# Fitting a minibinder to a DUF3509 protein

A leucine on one of the target's helices sits in the middle of this binding site. Other hydrophobic side chains and a histidine lie beside it, with acidic residues toward one end of the site and arginines toward the other. The target is a DUF3509 domain-containing protein from Pseudomonadaceae, possibly just one domain of it, and the binder is a helical miniprotein of 89 residues. All structures and outcomes here are computed, not measured.

Target sequence: MDGLHERLARLDPPVHHQLERRSDGLLIILIEPDHNARVSRLLKADDMREVEQVNLILLHAINELRRKGAQVPLDADTVLLTALPSGEVGAPG

Starting binder: SHNLSPEVKRKVRELIRQLRQALKDARRILREAGVSQEEIEELVSFYIDFFNDTVDNLRSGDMPAHVALNVLRMVVTQLRKMAKRVAAQ

The two are predicted to dock like this:
């Protein structure tokens, strides 16, 4: 998903991301190399239909990355990229 | 640990009450739909853990209060939607 790629790119620095399309969904891989931290999450098709669900899955992954040592800020740009304010959407158009 | 304003503490307490009710409702909905108790707890554990992590980030000062409160509201909302979606399958 193009909009997801752009939002994940905002995590760099320091977090690199990889997106892998699979038959059961979209695999997101987050990597913070300075602390050797890596996490992955599978977004299923149903998840990608609800922006708030995608945001929660991404934030859950960021929380795990931080527990592994990554120093990722938890501000609005990294936490709630597409859900706030209510009229803003991360989906195209 | 950071000092939270009385207003933020009140809003967190209200969201905790809402989470407890949403969990009760979600477990009931899923049980009535025939989901096993083991699967029910697996499904709801994501939301419980996420809620607790967000409260921890709020209390530590790692997450601004207005952001954390919005995330907590989203967790409660998405838990309710998950239960209805699974039960409709």
């Amino acid at each position: 998903m193009d909009g997801l790629h752009e939002r994940l790119a905002r995590l760099d620095p320091p977090v690199h991301h990889q997106l892998e399309r699979r038959s059961d969904g979209l695999l997101i891989i987050l990597i913070e190399p300075d602390h050797n931290a890596r996490v992955s999450r599978l977004l299923k098709a149903d998840d990608m239909r609800e922006v708030e669900q995608v945001n929660l899955i991404l934030l859950h992954a960021i929380n795990e990355l931080r527990r592994k040592g990554a120093q990722v800020p938890l501000d609005a740009d990294t936490v709630l990229l597409t859900a706030l304010p209510s009229g803003e959407v991360g989906a195209p158009g | 640990s950071h000092n939270l304003s009385p207003e933020v503490k009140r809003k967190v307490r209200e969201l905790i009450r809402q989470l407890r009710q949403a969990l009760k409702d979600a477990r009931r909905i899923l049980r009535e739909a025939g989901v096993s108790q083991e699967e029910i707890e697996e499904l709801v554990s994501f939301y419980i853990d996420f809620f607790n992590d967000t409260v921890d980030n709020l209390r530590s000062g790692d997450m601004p209060a207005h952001v954390a409160l919005n995330v907590l509201r989203m967790v409660v909302t998405q838990l309710r939607k998950m239960a209805k979606r699974v039960a409709a399958q």

That leucine is the target's L56, and the starting binder meets it with helices 2 and 3. Each trial makes an edit to the best design so far and is judged against that design.

## 1. What does F50W do in the middle of the site?

The binder's F50, on helix 2, rests against target L56, L59 and H60.

Prediction: The variant ranks far worse, and F50 stays. No reliable bound arrangement emerges, so its contacts cannot be read. Tryptophan's double ring may be too large for the space.

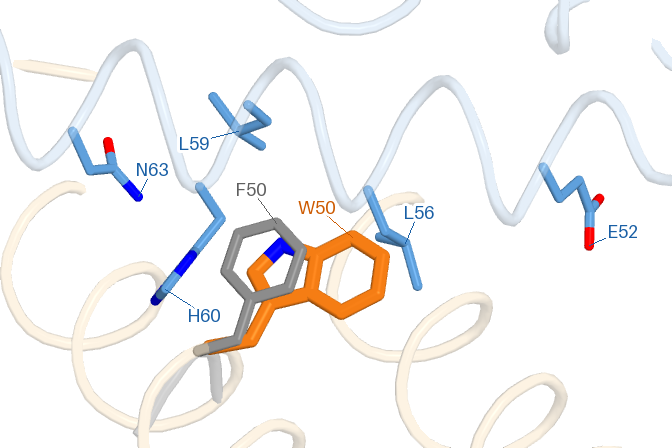
F50W laid onto the earlier design's pose, with the old side chain gray, the new one orange, and target residues including L56, L59 and H60 blue. Throughout, dashed lines are the polar contacts of just the one model drawn; the description keeps to bonds found in a majority of the models.

## 2. How does Q78K fare?

On helix 3, the binder's neutral Q78 touches target Q53 and L56.

Prediction: The edit is expected to hurt and is dropped. Lysine keeps the L56 contact and forms a salt bridge with target E50, but loses Q53, while binder V75 parts from L56. The new charge pair apparently does not repay the lost packing.

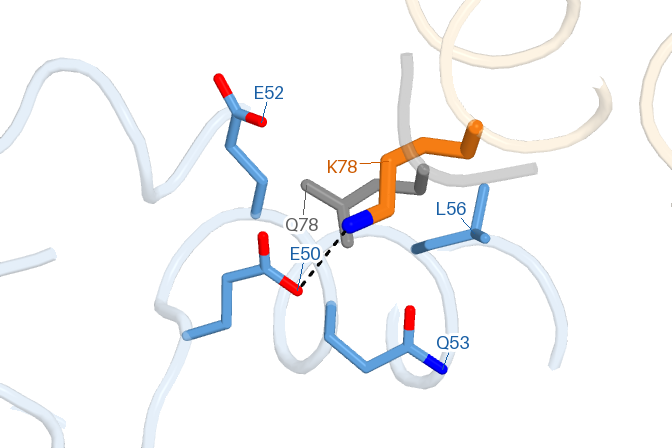
Q78K beside target E50, E52, Q53 and L56.

## 3. What happens with V71F?

The binder's V71, a small hydrophobic residue on helix 3, contacts target L59.

Prediction: The modelled interface improves, and V71F is carried forward. The ring reaches target L74 as well as L59, probably covering hydrophobic surface that valine cannot. Elsewhere, binder F46 gains target L56 and binder Y47 hydrogen-bonds to target Q53, although some contacts lapse, including the salt bridge from binder D62 to target R66.

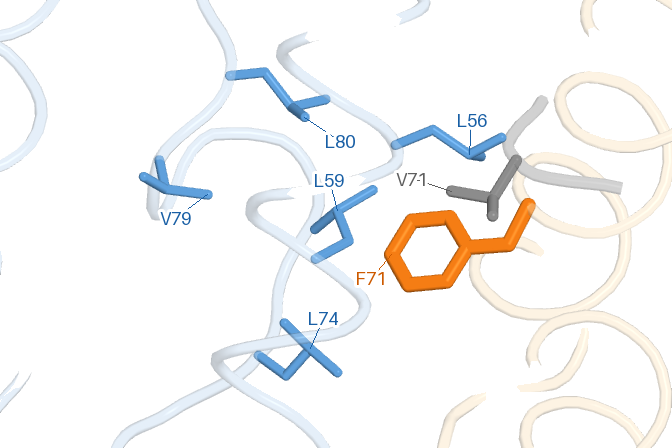
V71F among target L56, L59, L74, V79 and L80.

## 4. What does Q78R change?

The binder's Q78 now lies against target E52, Q53 and L56.

Prediction: Arginine is predicted to destabilize the complex greatly, so Q78 remains. The binder can no longer be placed with confidence. Together with Q78K, this suggests that long, positive side chains fit poorly here, despite the nearby glutamates.

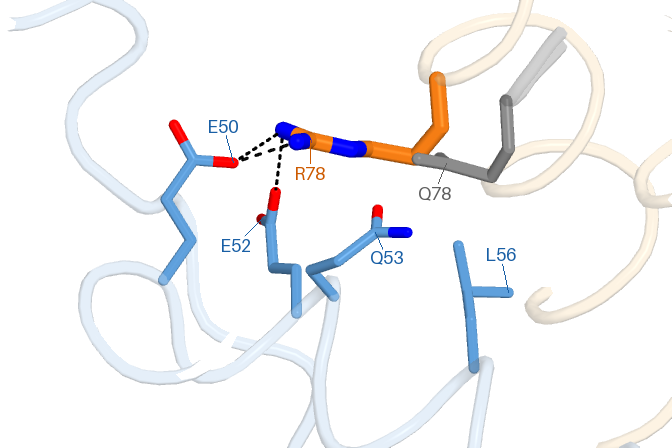
Q78R with target E50, E52, Q53 and L56.

## 5. How does F46I compare?

The ring of binder F46, on helix 2, spans target L56, I57 and H60.

Prediction: This design ranks worse and is set aside. Isoleucine keeps only H60, and binder F71 loses target L74. The shorter, branched side chain is still hydrophobic, but seems to lack the reach this patch needs.

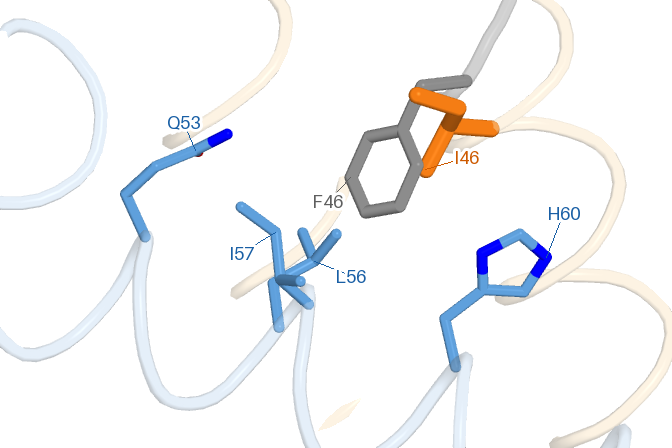
F46I facing target Q53, L56, I57 and H60.

## 6. What is the effect of R85H?

Late in helix 3, the binder's R85 only grazes target D46, R49, E50 and Q53.

Prediction: The modelled interface deteriorates sharply, and R85 is kept. Histidine merely brushes D46. Binder Q78 gains a hydrogen bond to target E52, but binder Y47, F71 and V75 all lose packing. Arginine's length and charge may suit this mostly acidic edge, though its faint contacts do not explain so large an effect.

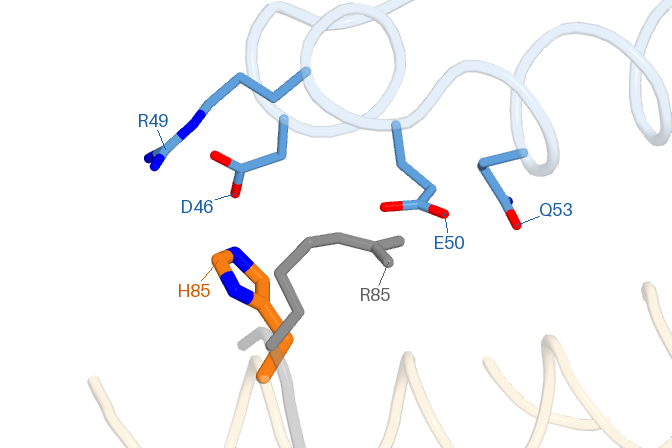
R85H near target D46, R49, E50 and Q53.

## 7. What about R85K?

Lysine retains the positive charge of binder R85, which skims the target around D46 and E50.

Prediction: This edit is also expected to hurt badly and is discarded. It yields no dependable model of the complex. Charge alone appears insufficient, and arginine's longer reach or its broad hydrogen-bonding tip may be what matters.

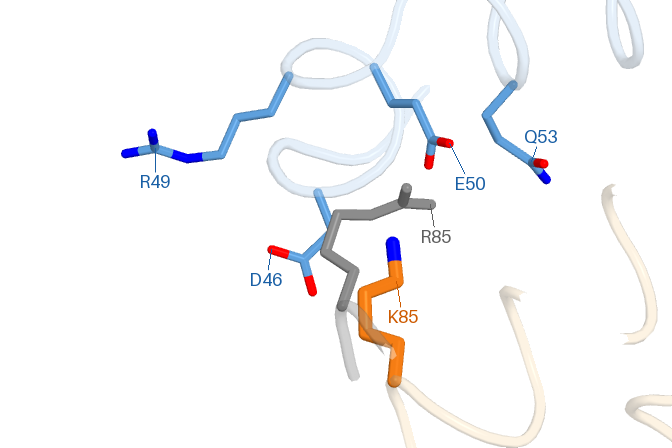
R85K near target D46, R49, E50 and Q53.

## 8. Where does F50Y rank?

Tyrosine adds a hydroxyl to binder F50, which sits against target L56, L59 and H60.

Prediction: It ranks far worse and is not adopted. Tyrosine touches the same residues, and new contacts appear elsewhere while binder Y47 loses its packing against target Q53, so contacts offer little explanation. As with tryptophan, extra bulk may be the trouble, and burying a polar group could add to the cost.

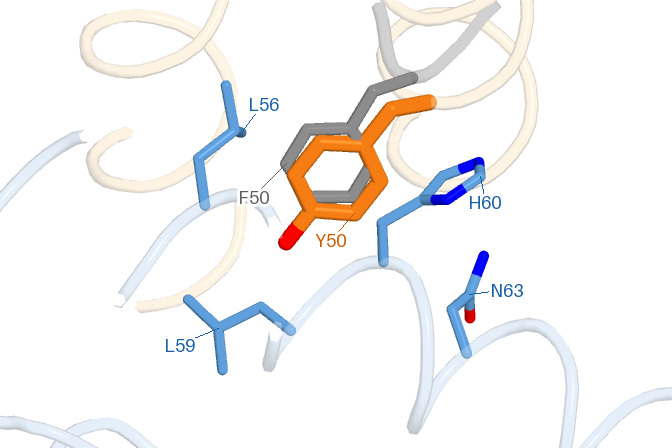
F50Y against target L56, L59, H60 and N63.

## 9. What comes of V75A?

The binder's V75, on helix 3, leans on the target's central L56.

Prediction: The edit is predicted to stabilize the complex and joins V71F in the best design so far. Alanine hardly reaches L56, but binder D62 regains its salt bridge with target R66, binder V67 meets target A76, and binder Q78 hydrogen-bonds to target Q53. Binder Y47 loses some packing. A smaller side chain may let the surrounding surfaces settle together.

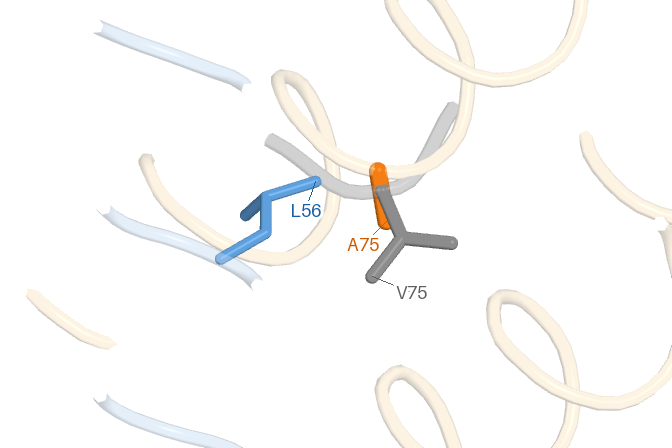
V75A opposite target L56.

## 10. Does Q21E make a difference?

The binder's Q21 is on helix 1 and has no lasting contact with the target.

Prediction: The ranking is about the same, and Q21 stays. Glutamate finds no partner either, which probably explains the result. Binder V67 loses target A76, with no evident cost.

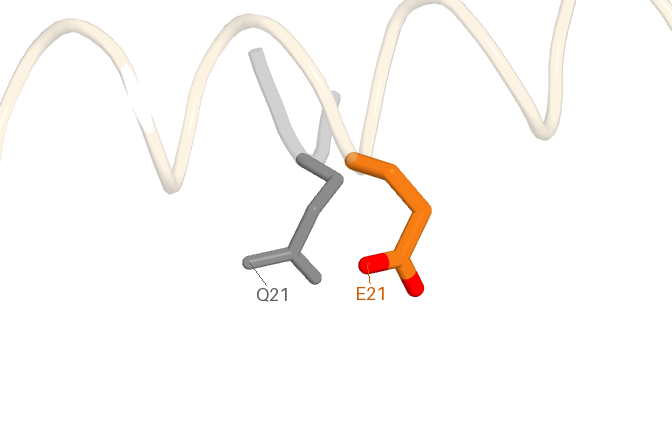
Q21E, with no target residue close enough to draw.

## 11. How does D62W play out?

In the loop between helices 2 and 3, binder D62 forms a salt bridge with target R66.

Prediction: The modelled interface deteriorates, so the edit is dropped. Tryptophan lies against R66, and binder V67 loses target A76. An aromatic ring can stack on arginine, but here that seems a poor trade for an opposite charge.

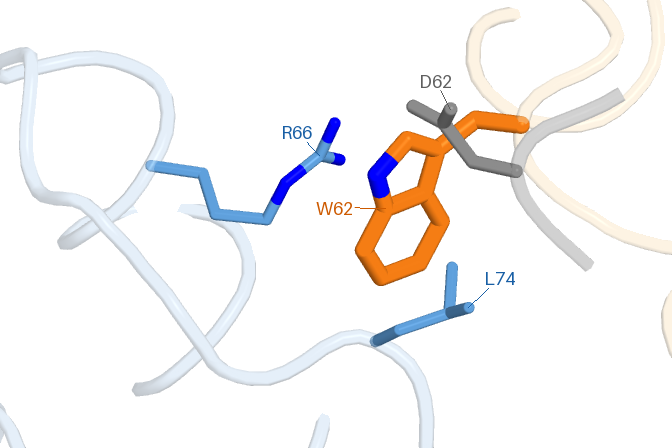
D62W beside target R66 and L74.

## 12. What does F71I do?

In the best design so far, binder F71 contacts target L59 and L80.

Prediction: Isoleucine is expected to hurt, and F71 is retained. Like the original valine, it touches only L59, and binder K81 also loses target E50. Both branched side chains appear too short to cover the patch that phenylalanine reaches.

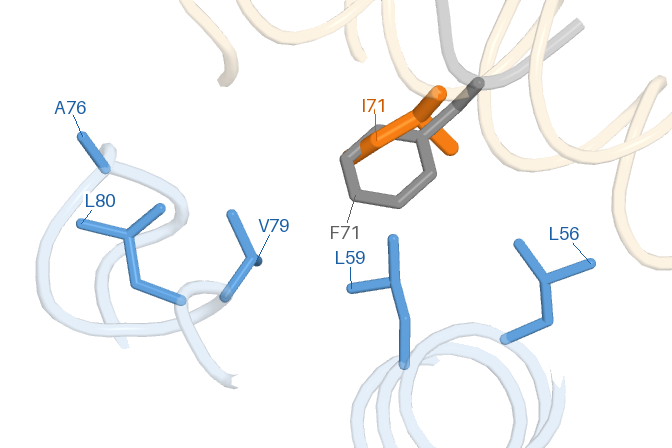
F71I among target L56, L59, A76, V79 and L80.

## 13. How does F50V fare?

Valine replaces the ring of binder F50, which still meets target L56, L59 and H60.

Prediction: The variant ranks better, and F50V is carried forward. Valine touches only H60, yet binder Y47 now packs against target Q53 and binder F71 against target N55. With tryptophan and tyrosine both faring far worse than phenylalanine, relief of crowding is a plausible reason. Valine is tried only with F71 and A75 present, so its benefit may depend on them.

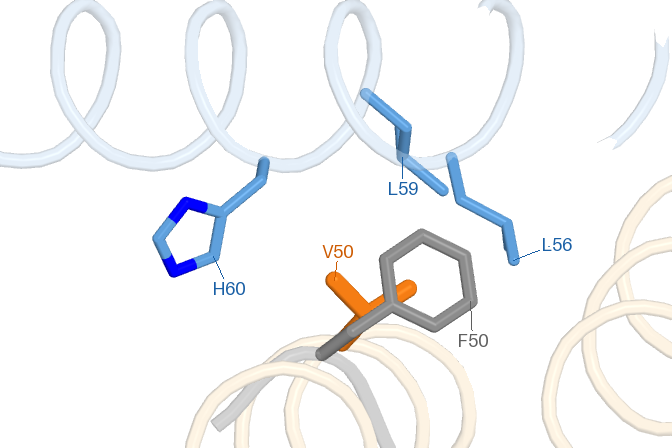
F50V facing target L56, L59 and H60.

## 14. What follows from N70Y?

The binder's N70, on helix 3, makes only glancing contact with target L80.

Prediction: The edit is expected to neither help nor hurt, and N70 stays. Tyrosine rests on L80 and hydrogen-bonds to target N55, while binder Q78 gains a hydrogen bond to target E50. These additions may only offset the cost of taking polar groups out of water.

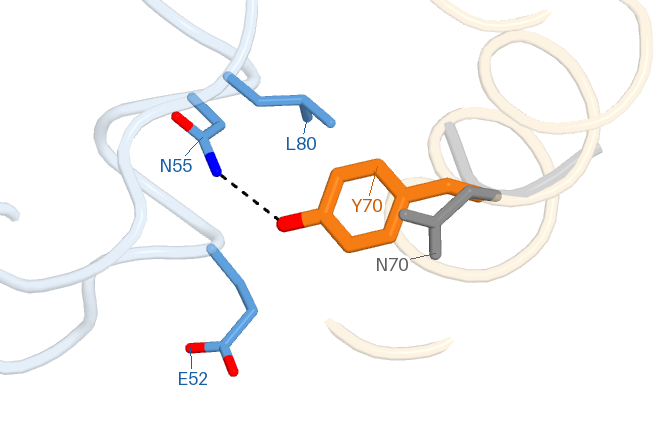
N70Y near target E52, N55 and L80.

## 15. What is the effect of I29E?

This edit puts a charge in place of binder I29, a helix 1 residue with no consistent target contact.

Prediction: The design ranks about level, and the edit is not kept. Glutamate also stays clear of the target, a likely reason for the indifference, although binder R85 loses its packing against target D46.

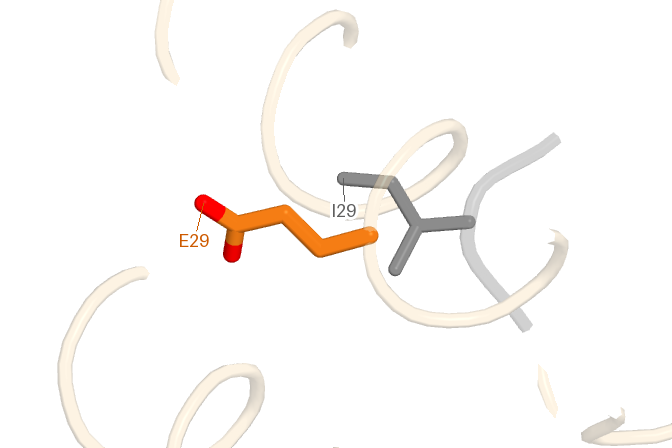
I29E, with no target residue near enough to show.

## 16. What happens with A75G?

Glycine removes the methyl group of binder A75, which just brushes target L56.

Prediction: The predicted stability of the complex is essentially unchanged, so A75 remains. Glycine's contact with L56 is also marginal, and binder V67 loses target A76. Being small seems to matter more here than anything the methyl group touches.

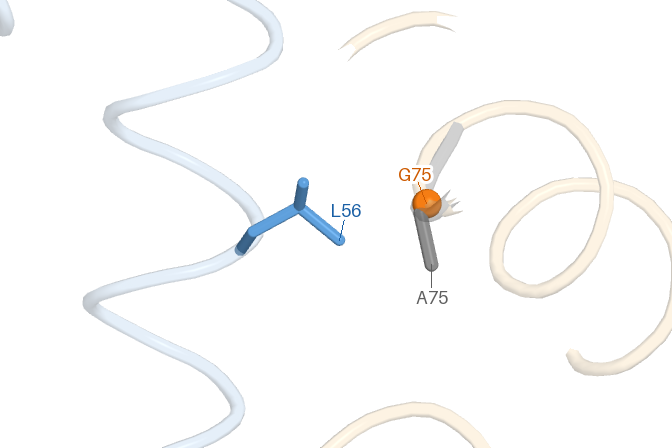
A75G opposite target L56.

## 17. How does D62E compare?

Glutamate lengthens the side chain of binder D62, the loop residue paired with target R66.

Prediction: The modelled interface holds steady, and D62 is kept. Glutamate makes the same salt bridge. Alongside D62W, this suggests that negative charge counts for more than exact length.

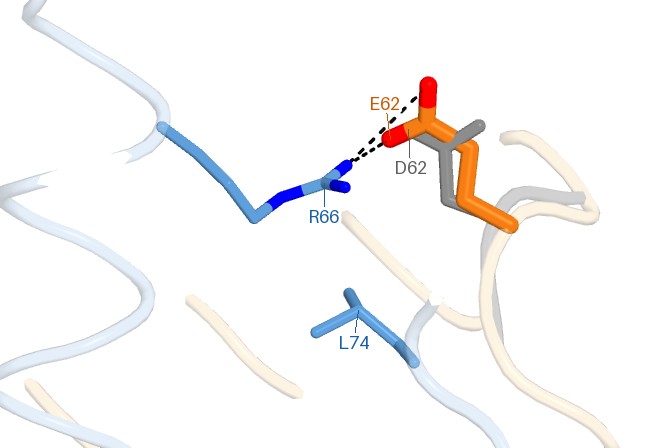
D62E beside target R66 and L74.

## What this target wants from a binder

The best design overall is F50V+V71F+V75A. It ranks far better than the start, and its interface is predicted with confidence.

Final binder: SHNLSPEVKRKVRELIRQLRQALKDARRILREAGVSQEEIEELVSFYIDVFNDTVDNLRSGDMPAHVALNFLRMAVTQLRKMAKRVAAQ

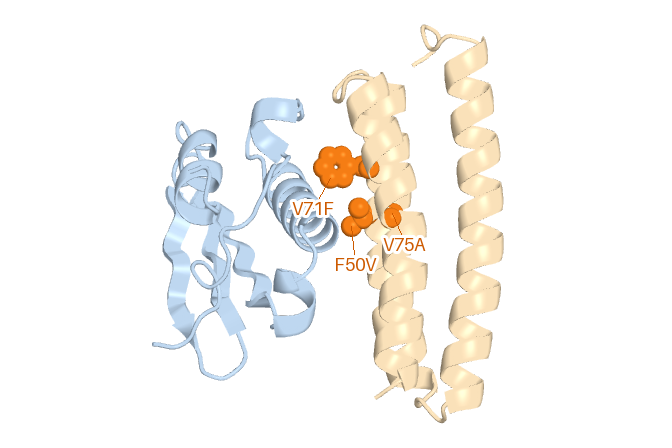
The final complex, with the target pale blue, the binder pale orange and the side chains changed by F50V+V71F+V75A as orange spheres.

The predictions favor aromatic reach at some positions and small side chains at others. Binder F46 covers target L56, I57 and H60, while binder F71 covers target N55, L59, V79 and L80, and isoleucine ranks worse at both. Near target L56, the preference is for valine at binder position 50 and alanine or glycine at 75.

Around this core, the predictions favor particular polar residues. Neutral glutamine suits binder position 78, where it hydrogen-bonds to target E52. Arginine suits position 85, which in the final model forms a salt bridge with target E50 and a hydrogen bond to the backbone of target D46. Either acidic residue at binder position 62 pairs with target R66.

The choices to avoid in the binder, by these predictions, are tryptophan or tyrosine at 50, lysine or arginine at 78, histidine or lysine at 85, and tryptophan in place of the negative charge at 62.